Scientist: What is the target, and where does the binder sit on it?

Colleague: The target is an acylphosphatase. The binder, a nanobody, sits against a surface made mostly of helices and the loops beside them. Every structure and every effect on binding discussed here is computed, not measured.

Scientist: Here is the target sequence: MERVTAVARGRVQGVGYRYYVSECAHATGIHGWVKNEPDGTVRIVAESSPAALDDFIRLAHARNDPVIRVDEITVEKGQATGEFHGFRVSW

And here is the starting nanobody: EVQVVESGGGLVQPGGSLRLSCAASGFTFGTKIYFIAWYRQAPGNQHERVAIIGQDGRTDYPDSVKGRFTISRDNAKNTGYLQMNSLKSEDTAVYYCARYVLVLTPLEMYSYWGQGTQVTVSS

Computed backbone of the complex, before any changes:
């Protein structure tokens, strides 16, 4: 079980991206949260198996979406704490 | 073939109301709609999100429409709705419905968009 802290850059705020990420998390069994940042990026903290996290990050690129445009996701890996009990969208 | 069709647009005076509909068809067995969003685009502007409703029924709106617009969905009819009240001239735009869908093989998230419906708010 691993932890990922990811920062997405691009056209990611005000376009439904946090809801999109939440649905990706539910589909891949991810626990954690997603939040808009003041600098226009979106921060994601996610915990699961390495395989589920890889699927989740791939989906988070939103490559089939004509409005959401993810230019870059920076990923930092760490040890999971087990502190999360679901996936939450922070507003 | 997947189709998304918006309807309900038109010309209305300031202060008026419109209800937009977003009908979808042509989804294959096993396809699951995860959320529905409404966007709008005025000439010369980028798309602006005006409403989202998730699979759990949670909704979100930008401040520009909050309290005036209400999104809803009827899963049995595979239809989403946008109720627009207290319309202003700045609400004039083409309104688009986007439906987000998870496909399991391969695991991908797709969005499907209609061609849009015109809403014009003028005296």
């Amino acid at each position: 079980m691993e932890r990922v802290t990811a920062v997405a850059r691009g056209r990611v705020q005000g376009v439904g991206y946090r809801y999109y990420v939440s649905e990706c998390a539910h589909a891949t069994g991810i626990h954690g949260w997603v939040k808009n940042e003041p600098d226009g990026t979106v921060r994601i903290v996610a915990e699961s198996s390495p395989a589920a996290l890889d699927d989740f990050i791939r989906l988070a690129h939103a490559r089939n979406d004509p409005v959401i445009r993810v230019d870059e996701i920076t990923v930092e890996k760490g040890q999971a704490t087990g502190e999360f009990h679901g996936f939450r969208v922070s507003w | 073939e997947v189709q998304v069709v918006e309807s309900g647009g038109g010309l209305v005076q300031p202060g008026g109301s419109l209800r937009l509909s977003c009908a979808a068809s042509g989804f294959t067995f096993g396809t699951k709609i995860y959320f529905i969003a409404w966007y709008r685009q005025a000439p010369g502007n980028q798309h602006e999100r005006v409403a989202i409703i998730g699979q759990d029924g949670r909704t979100d709106y930008p401040d520009s429409v909050k309290g005036r617009f209400t999104i809803s969905r009827d899963n049995a009819k595979n239809t989403g709705y946008l109720q627009m009240n207290s319309l202003k001239s700045e609400d004039t735009a083409v309104y688009y419905c986007a439906r987000y869908v998870l496909v399991l093989t391969p695991l991908e998230m797709y969005s499907y968009w209609g061609q849009g419906t015109q809403v014009t708010v003028s005296s």

Each round changes the best design so far, the incumbent. What does Y100R in the binder's CDR3 do?

Colleague: Predicted binding is greatly reduced. The binder's Tyr100 rests against the target's Tyr20 and Asp65 and hydrogen bonds to that aspartate. With arginine, no reliable pose emerges, which suggests that a flexible, charged chain cannot replace the ring.

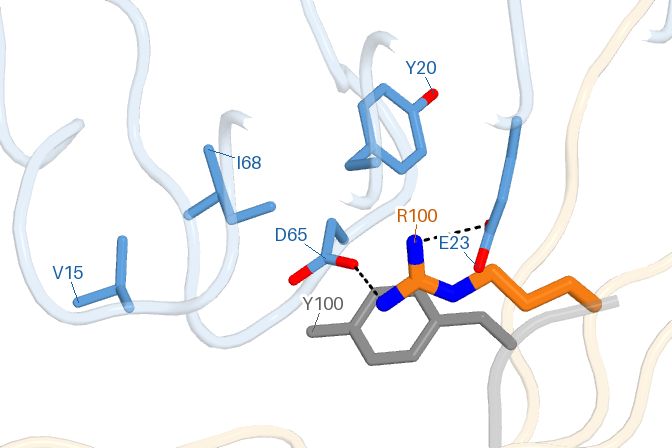
Y100R is shown with the old side chain gray, the new one orange and target residues, including Tyr20, Glu23 and Asp65, blue. In every panel, a dashed line is a polar contact in that particular model; only those that persist from model to model count as bonds in the text.

Scientist: What about R58M in CDR2?

Colleague: Predicted binding is essentially unchanged. The binder's Arg58 only grazes the target's Tyr19, whereas methionine lies against it. The closer contact brings no clear benefit, so arginine stays.

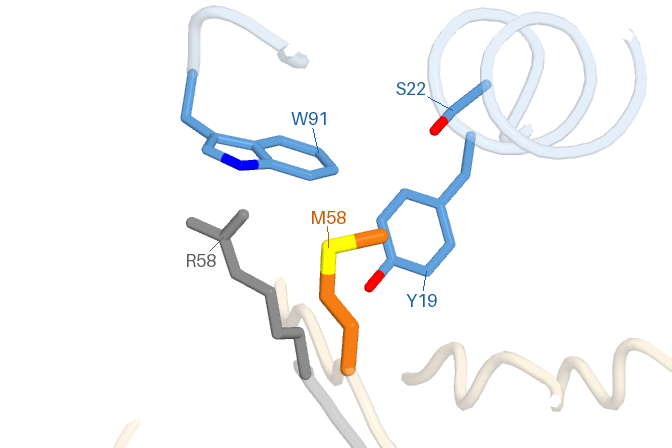
R58M is shown with the target's Tyr19, Ser22 and Trp91.

Scientist: How does Y100H fare?

Colleague: It sharply reduces predicted binding. Tyrosine's contacts with the target's Tyr20 and Asp65 give way to an uncertain placement of the binder. Apparently a smaller, more polar ring is not enough.

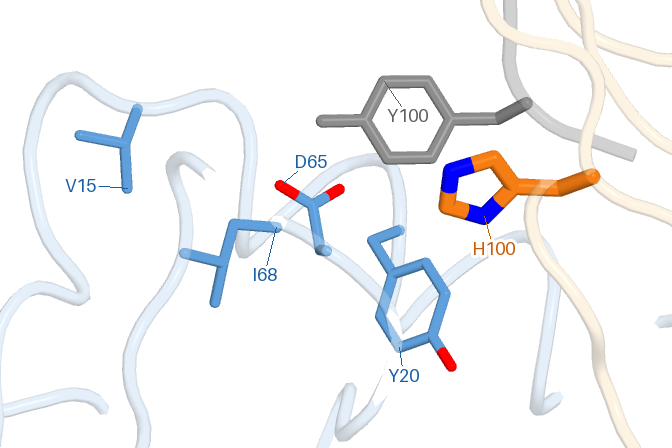
Y100H appears beside the target's Val15, Tyr20, Asp65 and Ile68.

Scientist: And M109K, further along CDR3?

Colleague: Predicted binding is reduced. Methionine touches the target's Tyr20 and Glu23. Lysine keeps Tyr20, trades Glu23 for Ala62 and forms a salt bridge with the target's Asp65. That bridge may not repay the cost of drawing a charge out of water.

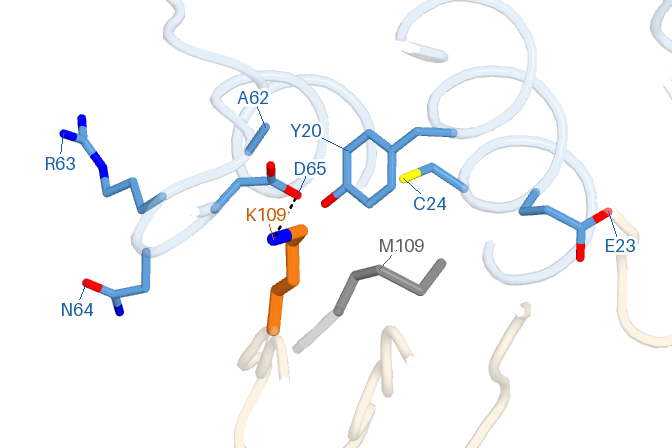
M109K is shown with the target's Tyr20, Glu23, Ala62 and Asp65.

Scientist: What comes of S111T in the same loop?

Colleague: It leaves predicted binding about the same. Serine hydrogen bonds to the target's Asp65, while threonine leans on the neighbouring Pro66 instead, perhaps an even trade. The starting design remains the incumbent.

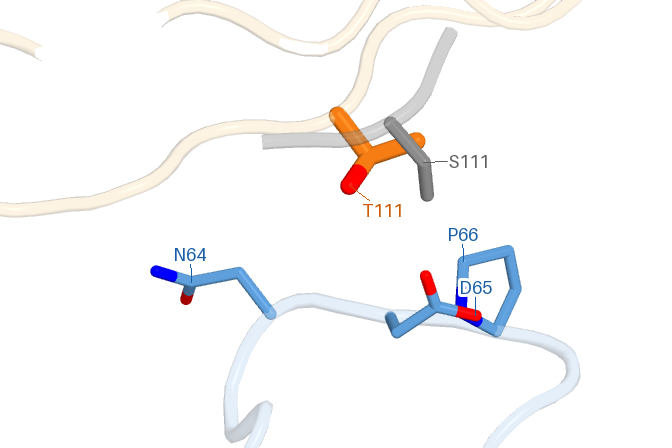
S111T appears beside the target's Asn64, Asp65 and Pro66.

Scientist: This round pairs I52W in CDR2 with Y110E in CDR3. What happens?

Colleague: Predicted binding is roughly unchanged. Isoleucine touches the target's Tyr19, and tryptophan extends that contact to Tyr20 and Glu23. The binder's Glu110 keeps tyrosine's contact with the target's Asn64 and adds a hydrogen bond. However, the binder's Asp56 now lies near the target's Glu23, and their repulsion may offset the gains.

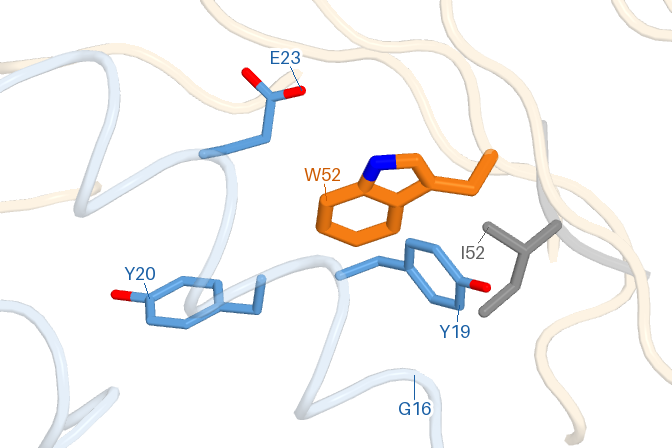
I52W is shown with the target's Gly16, Tyr19, Tyr20 and Glu23.

Scientist: What about Y100F with L107I, both in CDR3?

Colleague: Predicted binding is improved, and this becomes the incumbent. Lacking the hydroxyl, the binder's Phe100 loses the hydrogen bond to the target's Asp65 and sits against Asn64 instead. The binder's Ile107 keeps leucine's contact with the target's Leu59 and adds Asp55, though a backbone hydrogen bond to the target's Arg58 drops out.

In the binder's framework, Tyr39 moves its hydrogen bond from the target's Val15 backbone to Asp65, and the binder's Arg49 bonds to the target's Gly16 backbone. The aspartate's new partner may make the lost hydroxyl dispensable, but neither change can be credited alone.

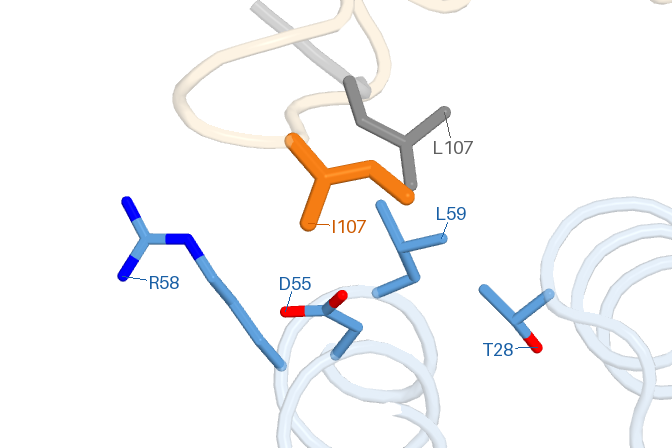
L107I appears among the target's Thr28, Asp55, Arg58 and Leu59.

Scientist: What does F35S in CDR1 do?

Colleague: Predicted binding is greatly reduced. The phenylalanine ring lies against the target's Tyr20 and Glu23, whereas serine scarcely reaches Glu23. The likely cost is the loss of a broad nonpolar surface.

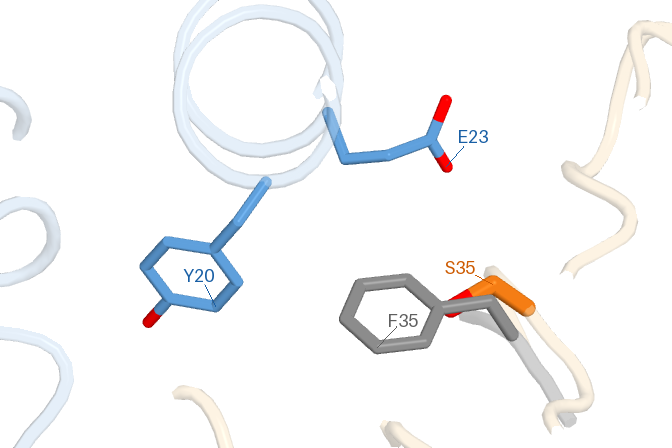
F35S is shown with the target's Tyr20 and Glu23.

Scientist: And I53Q with G54A in CDR2?

Colleague: Together they reduce predicted binding. Binder position 53 only brushes the target's Tyr19 with either side chain. Alanine keeps glycine's backbone hydrogen bond to that tyrosine and adds contact with the target's Glu23, while the binder's Arg58 loses a hydrogen bond to the target's Ser22. These contacts do not reveal which change is responsible.

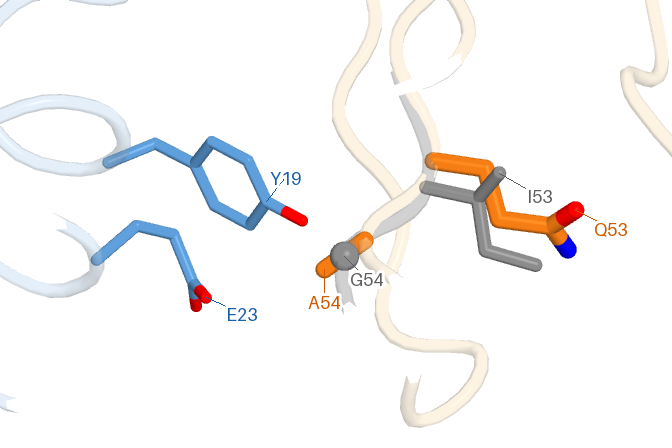
G54A and I53Q appear beside the target's Tyr19 and Glu23.

Scientist: How does F35A fare?

Colleague: There is a large reduction in predicted binding. Without the ring against the target's Tyr20 and Glu23, the binder has no dependable pose. Alanine is nonpolar, so serine's polarity is unlikely to be the whole problem; size seems to matter.

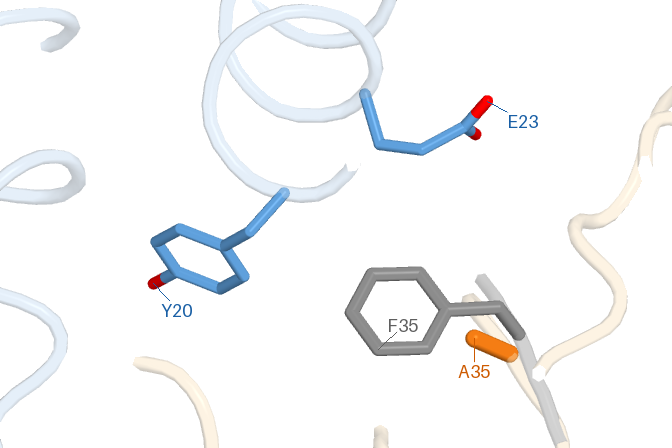
F35A is shown with the target's Tyr20 and Glu23.

Scientist: What comes of E108D in CDR3?

Colleague: Predicted binding holds about steady. Glutamate makes a salt bridge with the target's Arg58, while the shorter aspartate loses it and just skims the target's Leu59. That bridge seems to contribute little. The incumbent keeps its glutamate.

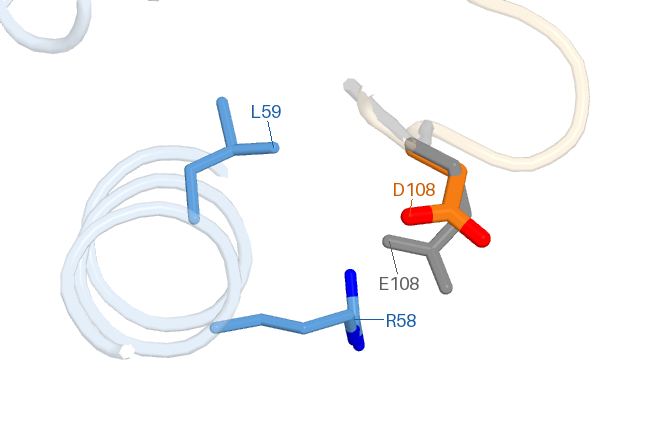
E108D appears beside the target's Arg58 and Leu59.

Scientist: What about F35K?

Colleague: Predicted binding is strongly reduced. Lysine gives up the ring's contacts with the target's Tyr20 and Glu23 and hydrogen bonds to His26 on that helix. The binder shifts, and its Tyr39 loses the target's Asp65, Pro66 and Val67. A new salt bridge from the binder's Arg49 to the target's Glu23 evidently does not compensate.

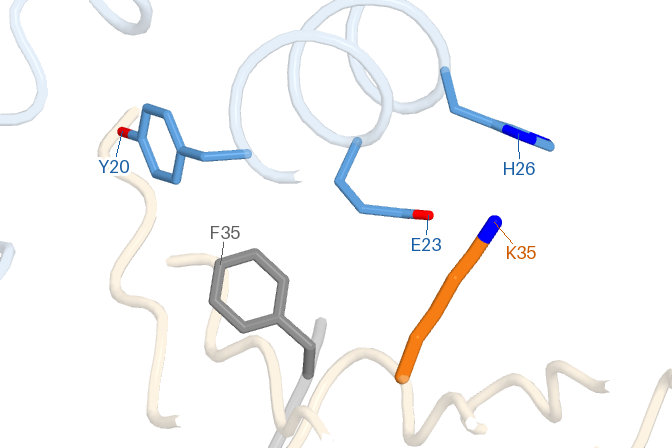
F35K is shown with the target's Tyr20, Glu23 and His26.

Scientist: This round combines I107Q and M109R. What happens?

Colleague: The pair greatly reduces predicted binding. The incumbent's Ile107 nestles against the target's Asp55 and Leu59, and the binder's Met109 backbone hydrogen bonds to the target's Asn64. The variant cannot be placed with confidence. Losing two nonpolar side chains is a plausible cause, though their effects cannot be separated.

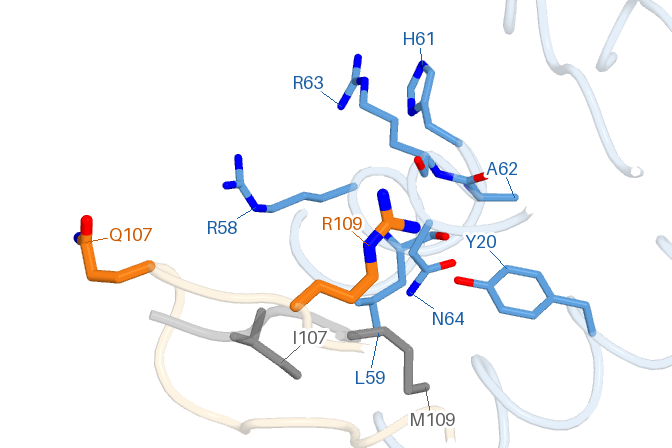
M109R and I107Q are laid onto the earlier design's pose, near the target's Tyr20, Arg58, Leu59 and Asn64.

Scientist: What does S111K do?

Colleague: Predicted binding is reduced. Serine now hydrogen bonds to the backbone of the target's Asn64. Lysine bonds to the target's Arg63 backbone instead and lies against Asp65, which loses its hydrogen bond with the binder's Tyr39. The long chain may disturb the fit against this loop.

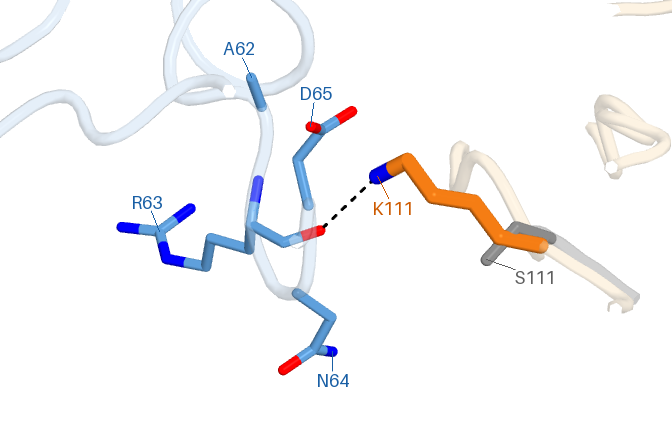
S111K appears beside the target's Ala62, Arg63, Asn64 and Asp65.

Scientist: And I33E in CDR1?

Colleague: It improves predicted binding and joins Y100F and L107I in the incumbent. Neither isoleucine nor glutamate makes a lasting contact with the target here, so the contacts do not explain the gain.

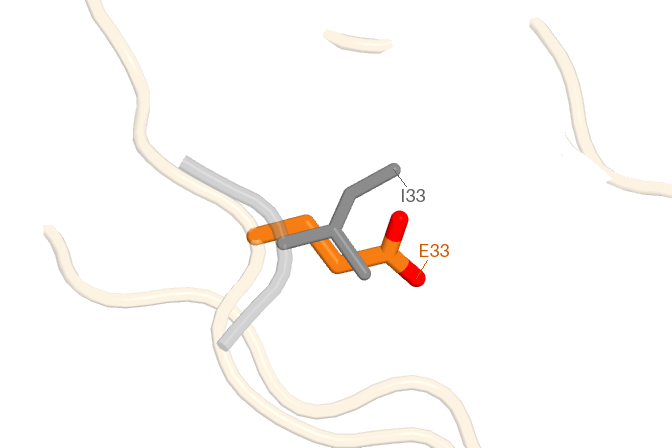
I33E is shown with no target residue close enough to draw.

Scientist: How does Y34D in CDR1 fare together with F100N?

Colleague: Predicted binding is sharply reduced. The binder's Tyr34 lies against the target's Glu23 and Ala27 and hydrogen bonds to their backbones. Aspartate hardly reaches Glu23 and shares its charge. Asparagine loses phenylalanine's contact with the target's Asn64 and finds no steady replacement. Losing either ring could account for the result.

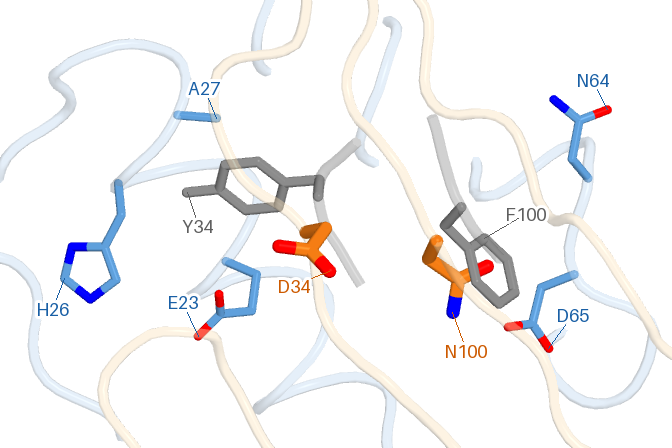
Y34D and F100N appear with the target's Glu23, His26, Ala27, Asn64 and Asp65.

Scientist: What comes of S111N?

Colleague: This change reduces predicted binding. Asparagine keeps serine's hydrogen bond to the target's Asn64 backbone. Elsewhere, the binder's Tyr34 and Arg58 lose hydrogen bonds to the target's Glu23 backbone and His26, respectively. The larger side chain may nudge the binder enough to loosen those distant contacts.

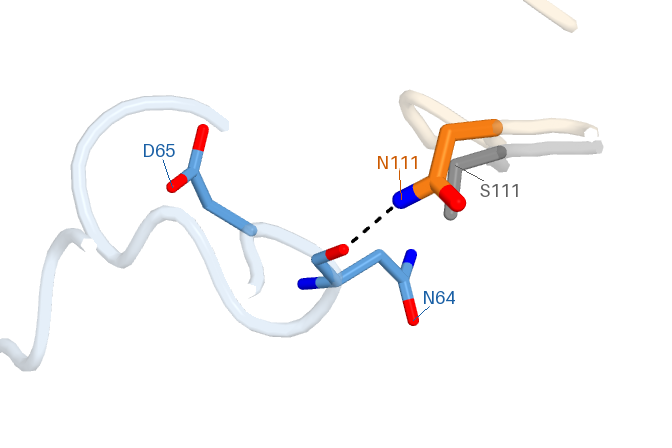
S111N is shown with the target's Asn64 and Asp65.

Scientist: What about G54S?

Colleague: Predicted binding is greatly improved, and the change is carried forward. Glycine's backbone hydrogen bond to the target's Tyr19 goes, and serine only lightly touches Tyr19 and Glu23. Around it, the binder's Phe35 gains contact with that tyrosine, and the binder's Asp56 no longer sits close to the target's Glu23. The binder's Arg58 loses hydrogen bonds to the target's Ser22 and His26 and rests against the histidine instead. The benefit may be indirect, through a snugger fit and less repulsion.

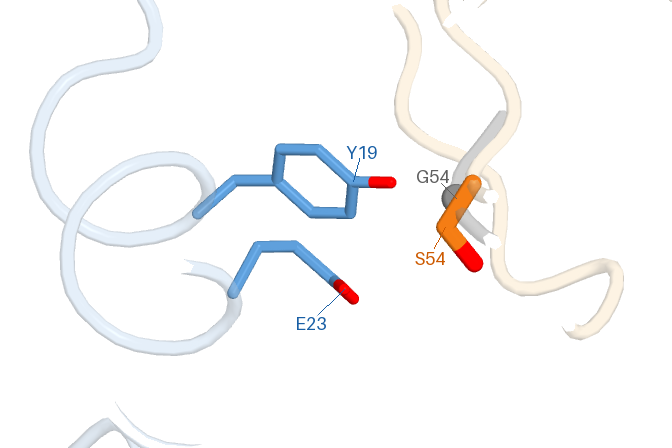
G54S appears beside the target's Tyr19 and Glu23.

Scientist: And F100R with I107L?

Colleague: Predicted binding is greatly reduced. The incumbent's Phe100 only grazes the target's Asn64 and Asp65, while arginine reaches the target's Tyr20 and forms a salt bridge with Glu23. Leucine keeps isoleucine's contact with the target's Asp55 and a backbone hydrogen bond to the target's Arg58, but loses Leu59. The binder moves, and its Tyr34 lets go of the target's Glu23. Given Y100R, arginine is the likelier cause, though this round does not isolate it.

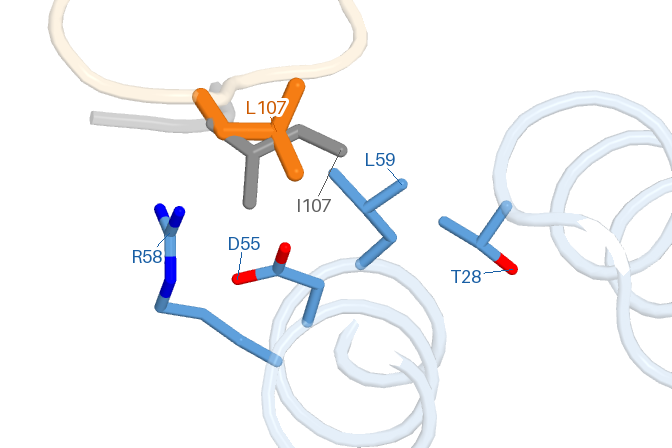
I107L is shown among the target's Thr28, Asp55, Arg58 and Leu59.

Scientist: Which design is best overall?

Colleague: The one carrying I33E, G54S, Y100F and L107I. Its predicted binding is greatly improved over the start, and its interface is modelled with confidence.

Its sequence is: EVQVVESGGGLVQPGGSLRLSCAASGFTFGTKEYFIAWYRQAPGNQHERVAIISQDGRTDYPDSVKGRFTISRDNAKNTGYLQMNSLKSEDTAVYYCARFVLVLTPIEMYSYWGQGTQVTVSS

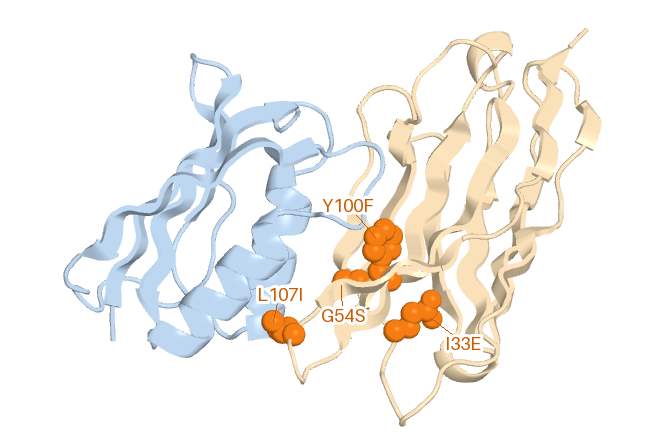
The whole final complex is shown with the target pale blue, the binder pale orange and the side chains that differ from the start as orange spheres.

Scientist: So what does this target want from a binder?

Colleague: Along the target helix bearing Tyr19, Tyr20 and Glu23, the predictions favor aromatic cover. The binder's Phe35 is the clearest case, since serine, alanine and lysine all do much worse. The binder's Tyr34, Ile52, Arg58 and Asp60 also meet this helix. Serine is favored over glycine at binder position 54, and glutamate over isoleucine at 33, although neither makes much direct contact.

Against the target loop from Asn64 to Val67, the favored binder uses framework Tyr39 and Trp113, the backbone of Met109 and a small side chain at 111, where serine does better than lysine or asparagine. Binder position 100 does best with phenylalanine or tyrosine. Near the target's Asp55 and Leu59, it places nonpolar side chains, its own Ile107 and Leu102.

The predictions argue against stripping the rings from binder positions 35 and 100, and against positive charges at 35, 100, 109 or 111. They also give little reason to chase salt bridges: several variants gain one while predicted binding falls, and losing the one at binder position 108 makes little difference.